Q: The target is a HybE-family [NiFe] hydrogenase assembly chaperone from Bradyrhizobium.

Target sequence: MTGSAPVPAADADAAAWGELLAGSYREIGERAMRDLPIYNEALGVEAVGFRSFNDTIVGIMVTPWFMNVVMPARAAAQATSTLRIRFPAGDIEFTLSEVGHMGRIASCSLFSPMFQFADMAAARATAEAALTELMLPADSEEAVRRREPATSPIDRRNFLRGALTERRG

Starting minibinder: SKFWREVIEILLNAENPKHRALGEKMLKKLEAGDSKETHMELLEMFTDYAQENDANEDELIFGIKDMIIHYYQQQ

Predicted complex (target, then binder):
């Protein structure tokens, strides 16, 4: 049975994986995080923009205590604690960790803690903007015009966060 | 606790004197009383410090933030 406007199967799988991961973080939040001073009670857990990317999955996980770019860590069969992934915007370094029954996850932190976000709409809008910036090719006319010369992988990560918080100066 | 002593030790050995100063304040707090309430105060101290010091440009602070989040997620 087909819908009138089906998403590609790979993107549907990515969205489903993101929802499963969000469920794991909701369980972690209820069990371990909700009573900590880093927990923003105005927020919940939401998987944002999970999609297929280079034979894998990428999306942004919003929680009351972090906003992270996340990917499954299948390529992390190597015994390392970090992983560098090339995106259109540049190379991004991810940290590897175990998340409940989801296994090994690659994460790159955009925000933690999350107290600048008054509600999920604000957090979601920022997450969507981050995905747009991540997928904006570094050599595009717009990206070249806007960005500073990058000198390190940290500069690429800070650029992405800077674009998301430009109003603060 | 053993976790918070590890965090403090990392800060005390940092090249950045501001990080070392935070480590000293946190150590003093921990040595005055190693309780659940103290651990929450240590977490608050670090969180406030990290917000004011742009943790994402400082590799050590970024790393400690990830350690703390991961530690509590496993509890």
């Amino acid at each position: 049975m087909t819908g009138s406007a089906p998403v590609p199967a790979a993107d549907a799988d990515a969205a489903a994986w993101g929802e499963l991961l969000a469920g794991s973080y909701r369980e972690i939040g209820e069990r371990a995080m909700r009573d900590l001073p880093i927990y923003n009670e105005a927020l919940g857990v939401e998987a944002v923009g999970f999609r297929s990317f280079n034979d894998t999955i990428v999306g942004i996980m919003v929680t009351p205590w972090f906003m992270n770019v996340v990917m499954p860590a299948r390529a992390a069969a190597q015994a390392t604690s970090t992983l560098r992934i090339r995106f259109p915007a540049g190379d991004i370094e991810f940290t590897l960790s175990e998340v409940g029954h989801m296994g090994r996850i690659a994460s790159c932190s955009l925000f933690s803690p999350m107290f600048q976000f008054a509600d999920m709409a604000a957090a979601r809008a920022t997450a969507e903007a981050a995905l747009t910036e991540l997928m904006l090719p570094a050599d595009s006319e717009e990206a070249v015009r806007r960005r500073e010369p990058a000198t390190s992988p940290i500069d690429r990560r800070n650029f992405l966060r800077g674009a998301l918080t430009e109003r603060r100066g | 606790s053993k976790f918070w002593r590890e965090v403090i030790e990392i800060l005390l050995n940092a090249e950045n004197p501001k990080h070392r100063a935070l480590g000293e304040k946190m150590l003093k707090k921990l040595e005055a009383g190693d309780s659940k309430e103290t651990h929450m105060e240590l977490l608050e101290m670090f969180t406030d410090y990290a917000q004011e010091n742009d943790a994402n440009e400082d590799e050590l602070i970024f790393g400690i933030k990830d350690m703390i989040i991961h530690y509590y997620q496993q509890q």

A: All structures and outcomes here are computed, not measured, and real binding may differ.

Q: Round one changes the binder's Leu43 to Arg and Glu59 to Tyr. Leu43 rests on the target's Leu36, Pro37 and Ile38 loop; Glu59 grazes its Ile154. What's the predicted verdict?

A: Unfavorable: much weaker, with no reliable pose. Arginine's charge probably suits that greasy loop poorly, though either edit could be responsible.

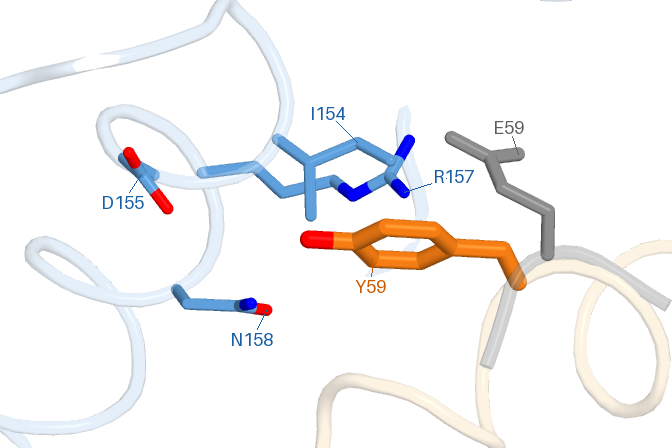
Glu59 to Tyr, overlaid on the parent pose near target Ile154 and Arg157, with the old side chain gray, the new orange and the target blue. Each close-up shows one of several predicted models, with close polar atoms joined by dashes; a bond that most other predictions lack is treated as absent in the text.

Q: The binder's His70 brushes the target's strand residue Ser97. How does His70 to Leu compare with the parent sequence?

A: Predicted binding is about equal. Leucine packs against Ser97, apparently adding little, and the edit is dropped.

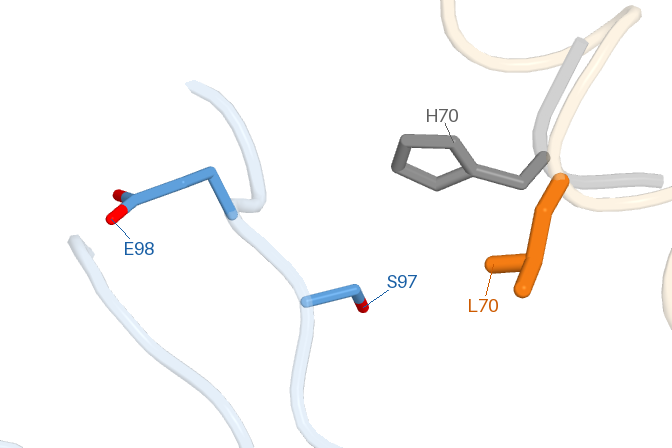
His70 to Leu, beside target Ser97 and Glu98.

Q: Say we change Asn56 to Thr and Tyr72 to Glu. Asn56 hydrogen-bonds to the target's Arg161; Tyr72 covers its Met33 and Leu36. Gain, loss or no change?

A: A large predicted loss, without a dependable pose. Putting charge against two hydrophobic residues may hurt, as may replacing the asparagine.

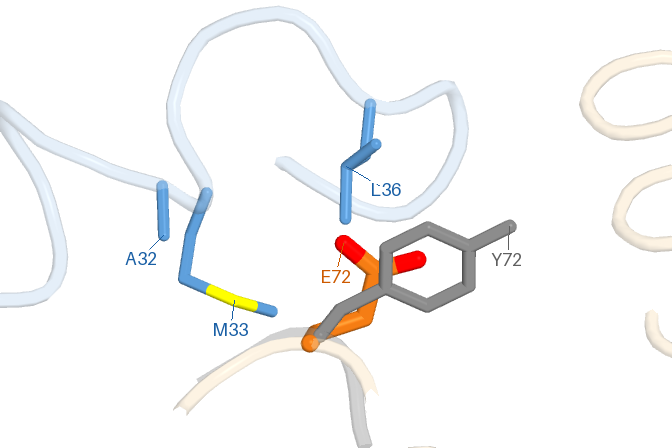
Tyr72 to Glu, overlaid on the parent pose near target Met33 and Leu36.

Q: Next come Glu59 to Asp and Gln73 to Ala. Glu59 skims the target's Ile154; Gln73 lies against its Ile28 and Met33 and hydrogen-bonds to its Trp65. Does binding strengthen?

A: No, predicted binding weakens sharply, and the pose is uncertain. Alanine lacks glutamine's reach and hydrogen-bonding group, making it the likelier culprit.

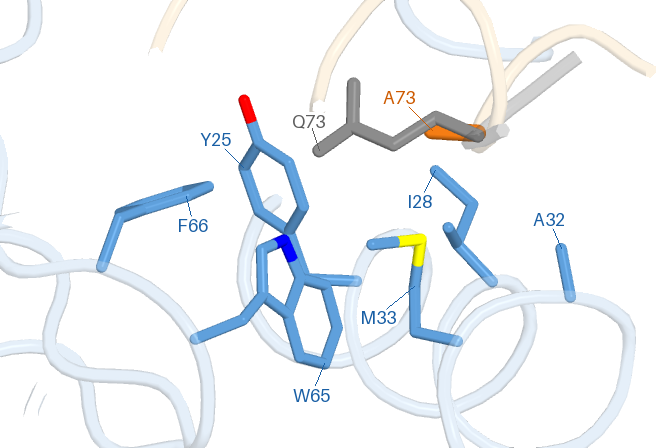
Gln73 to Ala, near target Ile28, Met33 and Trp65.

Q: Take Thr47 to Ile, Asn56 to Arg and Gln73 to Asp. The originals meet the target's Ile38, Arg161 and Ile28–Met33–Trp65 cluster, respectively. Is this a better binder?

A: No, far poorer in the prediction, with no trustworthy pose. Arg56 might repel the target's arginine, and Asp73 is short and charged, but the effects can't be separated.

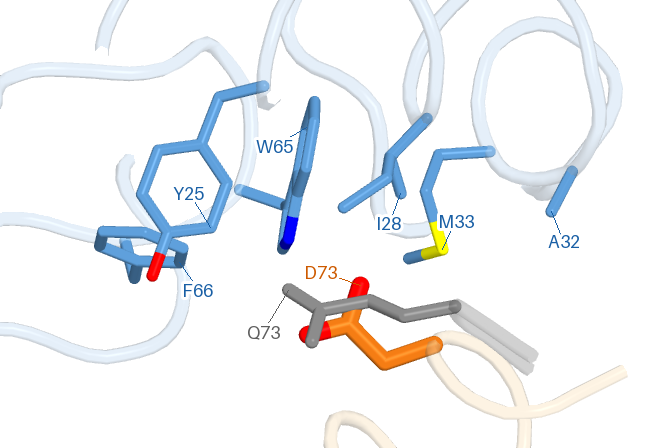
Gln73 to Asp, near target Ile28, Met33 and Trp65.

Q: Thr47, in the binder's third helix, touches the target's Ile38. What's the verdict on Thr47 to Val?

A: Favorable: stronger predicted binding, so this becomes the parent sequence. Valine keeps the contact, and the binder's Ile69 now reaches Ile38 too. Swapping a hydroxyl for a methyl probably suits this nonpolar spot.

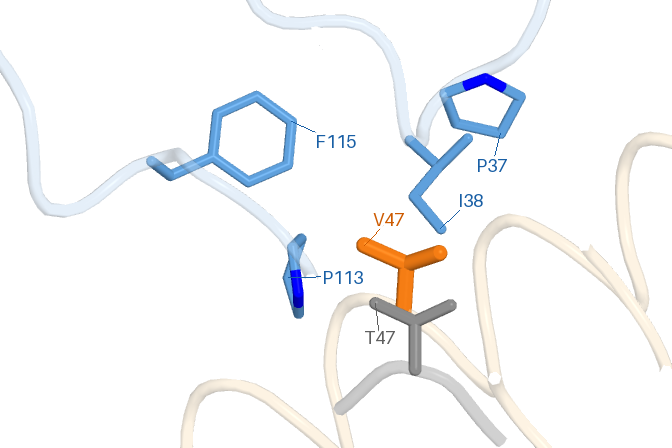
Thr47 to Val, beside target Pro37, Ile38 and Phe115.

Q: Now Glu44 to Asn, Glu59 to Asn and Phe62 to Glu. Glu44 touches the target's Pro37, Glu59 has no stable partner, and Phe62 leans on the target's Ser109 and Arg157. How does this compare?

A: It is expected to bind more weakly. Asn44 keeps Pro37, but Glu62 holds nothing steadily, and the binder's Val47, Asn56 and Lys65 lose contacts. The missing ring plausibly matters most.

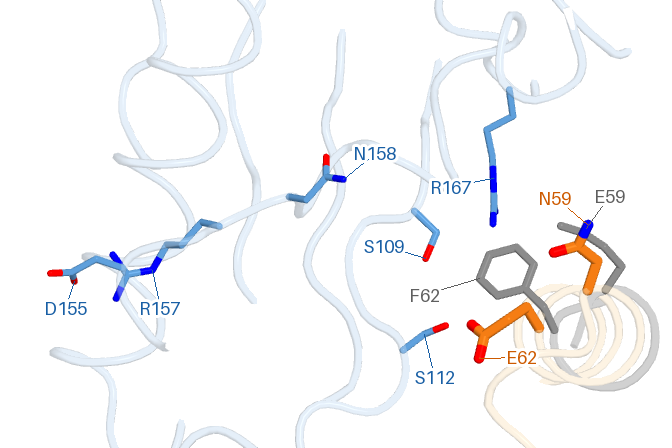
Phe62 to Glu and Glu59 to Asn, near target Ser109 and Arg157.

Q: Suppose Leu43 to Ile, Phe62 to Leu and Gln75 to Glu. Leu43 meets the target's Leu36 and Pro37, Phe62 its Ser109 and Arg157, and Gln75 grazes its Arg31 and Ala32. Gain or loss?

A: A large modelled loss. Ile43 and Glu75 keep their predecessors' contacts, but Leu62 disengages and the binder's Ile69 leaves the target's Ile38. Hydrophobicity alone may be insufficient at 62.

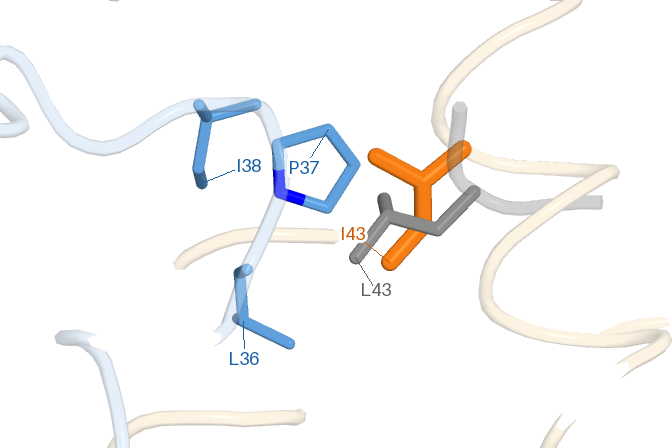
Leu43 to Ile, against target Leu36, Pro37 and Ile38.

Q: Glu44 touches the target's Pro37, and Ile69 its Ile38 and Trp65. Do Glu44 to Ile and Ile69 to Phe strengthen binding?

A: No, predicted binding falls steeply, and no convincing pose emerges. A rigid ring may crowd position 69, though Ile44 could contribute.

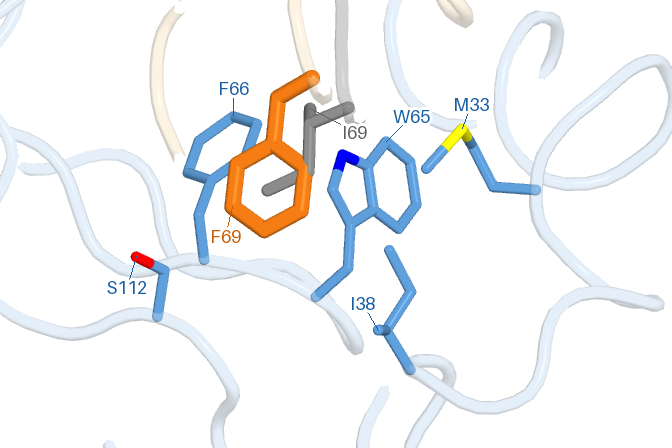
Ile69 to Phe, near target Ile38, Trp65 and Phe66.

Q: Consider Ala55 to Tyr, Glu59 to Tyr and Gln73 to Glu. Only Gln73 has steady partners: the target's Ile28, Met33 and Trp65, plus Arg31 through a backbone hydrogen bond. Is this a better binder?

A: No, it is predicted to be much poorer. Glu73 keeps those partners and neither tyrosine engages, but the pose shifts and the binder's Asn56 and Ile69 lose packing. The contacts don't reveal which edit is responsible.

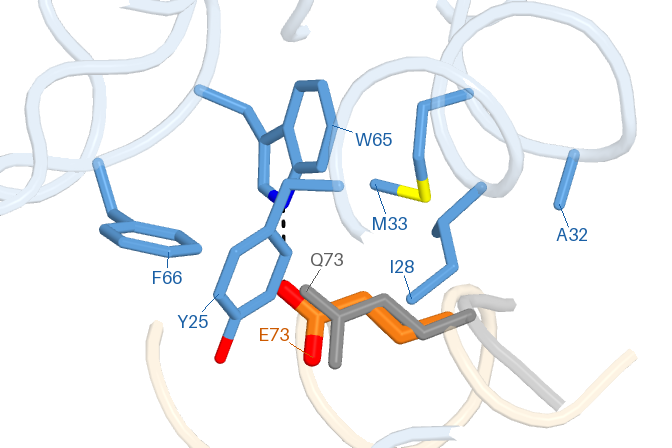
Gln73 to Glu, near target Ile28, Met33 and Trp65.

Q: Asp54, in a binder loop, has no lasting contact; Tyr72 covers the target's Met33 and Leu36. What's the verdict on Asp54 to Tyr with Tyr72 to Arg?

A: Unfavorable: far weaker predicted binding and no settled pose. Both charges at 72 have now accompanied losses, suggesting a need for nonpolar surface, though neither is tested alone.

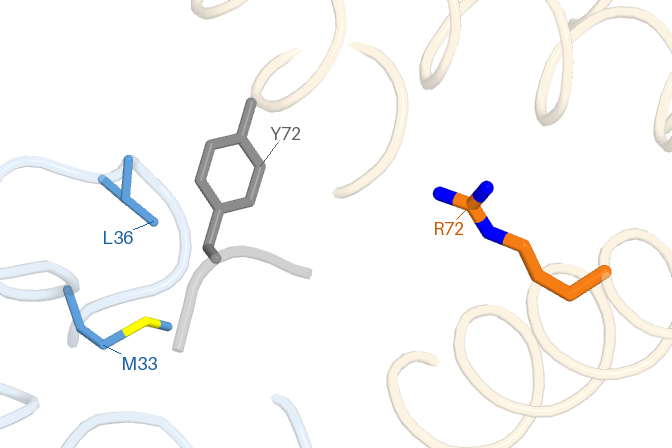
Tyr72 to Arg, overlaid on the parent pose beside target Met33 and Leu36.

Q: Next are Leu43 to Phe, Tyr72 to Asp and Gln73 to Pro. Between them, the originals touch the target's Ile28, Arg31, Met33, Leu36, Pro37 and Trp65. How does this compare?

A: Modelled binding is much weaker, with the pose unresolved. Proline may disrupt the binder's fourth helix, aspartate adds charge beside greasy residues, and phenylalanine may be too bulky.

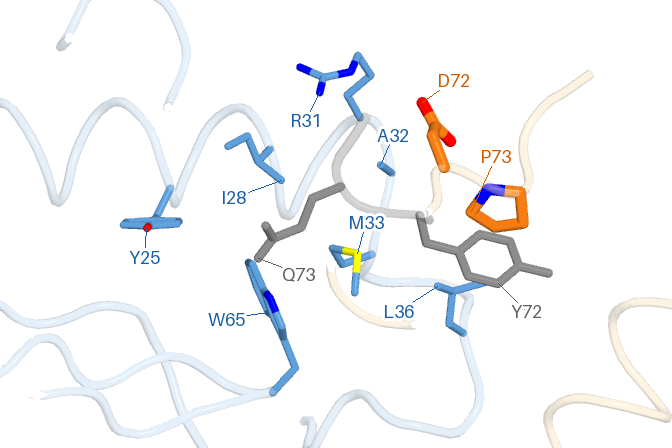
Gln73 to Pro and Tyr72 to Asp, overlaid on the parent pose near target Met33, Leu36 and Trp65.

Q: Say we make Val47 to Met and Lys65 to Phe. Val47 touches the target's Ile38, and Lys65 its Ser112. Gain or loss?

A: A predicted gain, and both carry forward. On the target, Met47 adds Pro37 and Phe115, and Phe65 adds Pro113. The pose shifts: the binder's Phe62 trades Arg157 for Leu110 and Phe111, while its Leu43 and Asn56 lose some packing. Broader nonpolar coverage probably helps, though neither edit is isolated.

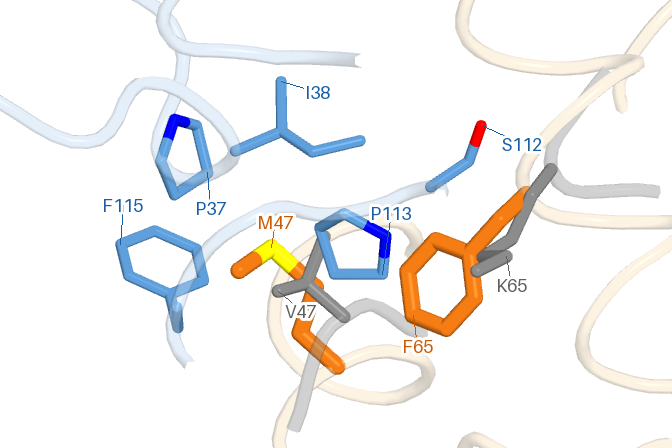
Val47 to Met and Lys65 to Phe, near target Pro37, Pro113 and Phe115.

Q: Ile69 now touches the target's Trp65, Phe66 and Ser112, and Tyr72 its Met33 and Leu36. Do Ile69 to Asn and Tyr72 to Trp strengthen binding?

A: No, predicted binding weakens. Trp72 keeps both partners, and Asn69 hydrogen-bonds to Ser112 and the Trp65 backbone but loses Phe66. The new bonds may not repay burying a polar group.

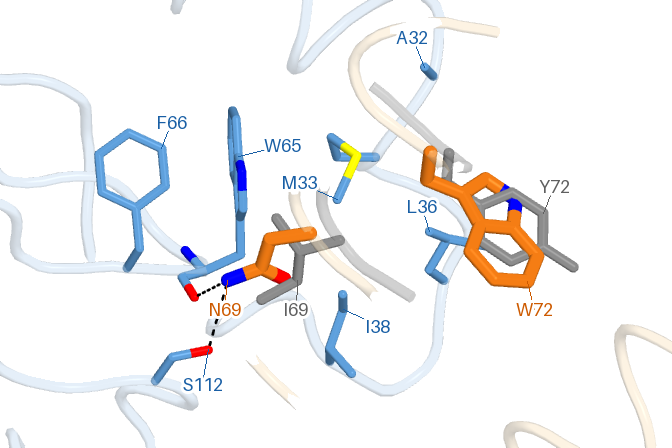
Ile69 to Asn and Tyr72 to Trp, near target Met33, Trp65 and Ser112.

Q: Take Met47 to Val, Met67 to Leu and His70 to Tyr. Met47 touches the target's Pro37, Ile38 and Phe115, Met67 nothing steadily, and His70 grazes its Ser97. Is this a better binder?

A: Yes, in the prediction, making it the parent sequence. Val47 keeps Pro37 and Phe115, Tyr70 packs against Ser97, and Leu67 stays unengaged. The binder's Leu43 regains Leu36, its Gln51 reaches Phe115, and its Asp66 hydrogen-bonds to Ser109. Overall fit seems improved; Leu70 also reached Ser97 without benefit, so that contact alone may not explain it.

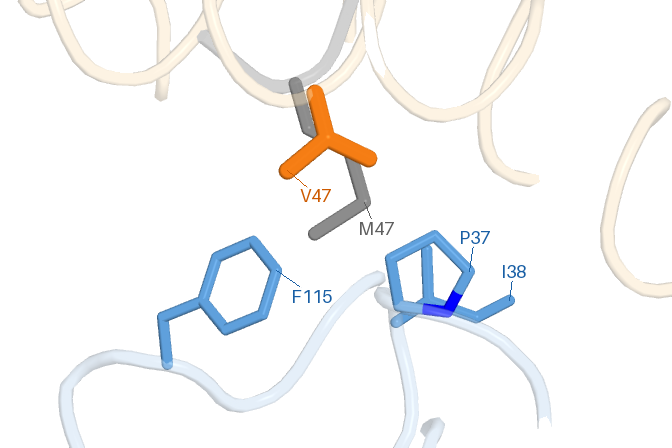
Met47 to Val, beside target Pro37, Ile38 and Phe115.

Q: Tyr70 rests on the target's Ser97; Gln73 engages its Ile28, Arg31, Met33 and Trp65. What's the verdict on Tyr70 to Ala with Gln73 to Ile?

A: Unfavorable: weaker predicted binding. Ala70 loses Ser97. Ile73 gains the target's Phe66 but gives up Met33 and the Trp65 hydrogen bond, which extra hydrophobicity may not replace.

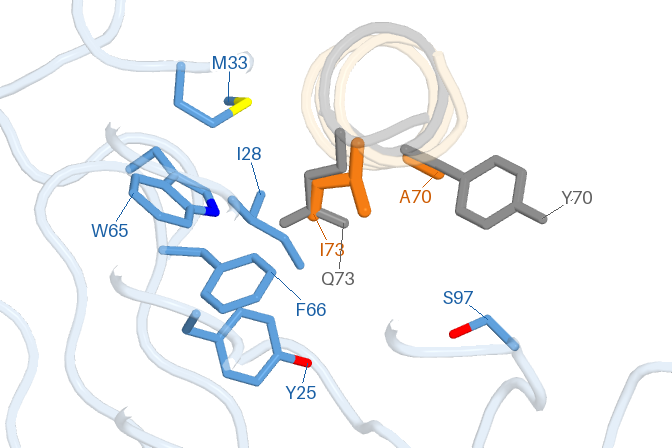
Gln73 to Ile and Tyr70 to Ala, near target Ile28, Trp65 and Ser97.

Q: Which design comes out best, and what does this target want?

A: Round fifteen's, carrying Thr47 to Val, Lys65 to Phe, Met67 to Leu and His70 to Tyr. It is predicted to bind far better than the start, with a confidently modelled interface.

Final sequence: SKFWREVIEILLNAENPKHRALGEKMLKKLEAGDSKETHMELLEMFVDYAQENDANEDELIFGIFDLIIYYYQQQ

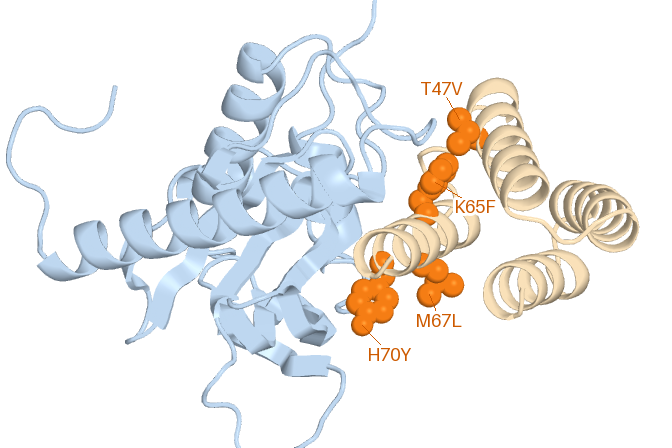
The final complex, with the target pale blue, the binder pale orange and changed side chains as orange spheres.

A: The predictions favor a largely nonpolar face on two binder helices. In the third, Met40, Leu43 and Val47 cover the target's Leu36, Pro37 and Phe115. In the fourth, aromatic Phe62 and Phe65 span the target's Ser109 to Pro113, Ile69 meets its Trp65 and Phe66, Tyr70 its Ser97, and Tyr72 its Met33 and Leu36. Two polar binder residues supply hydrogen bonds: Asp66 to the target's Ser109 and Ser112, and Gln73 to its Trp65 and Arg31.

They disfavor charge at binder positions 43 and 72, losing the ring at 62, a polar or bulkier residue at 69, and replacing Gln73. These cautions come from combined edits, so each remains an inference.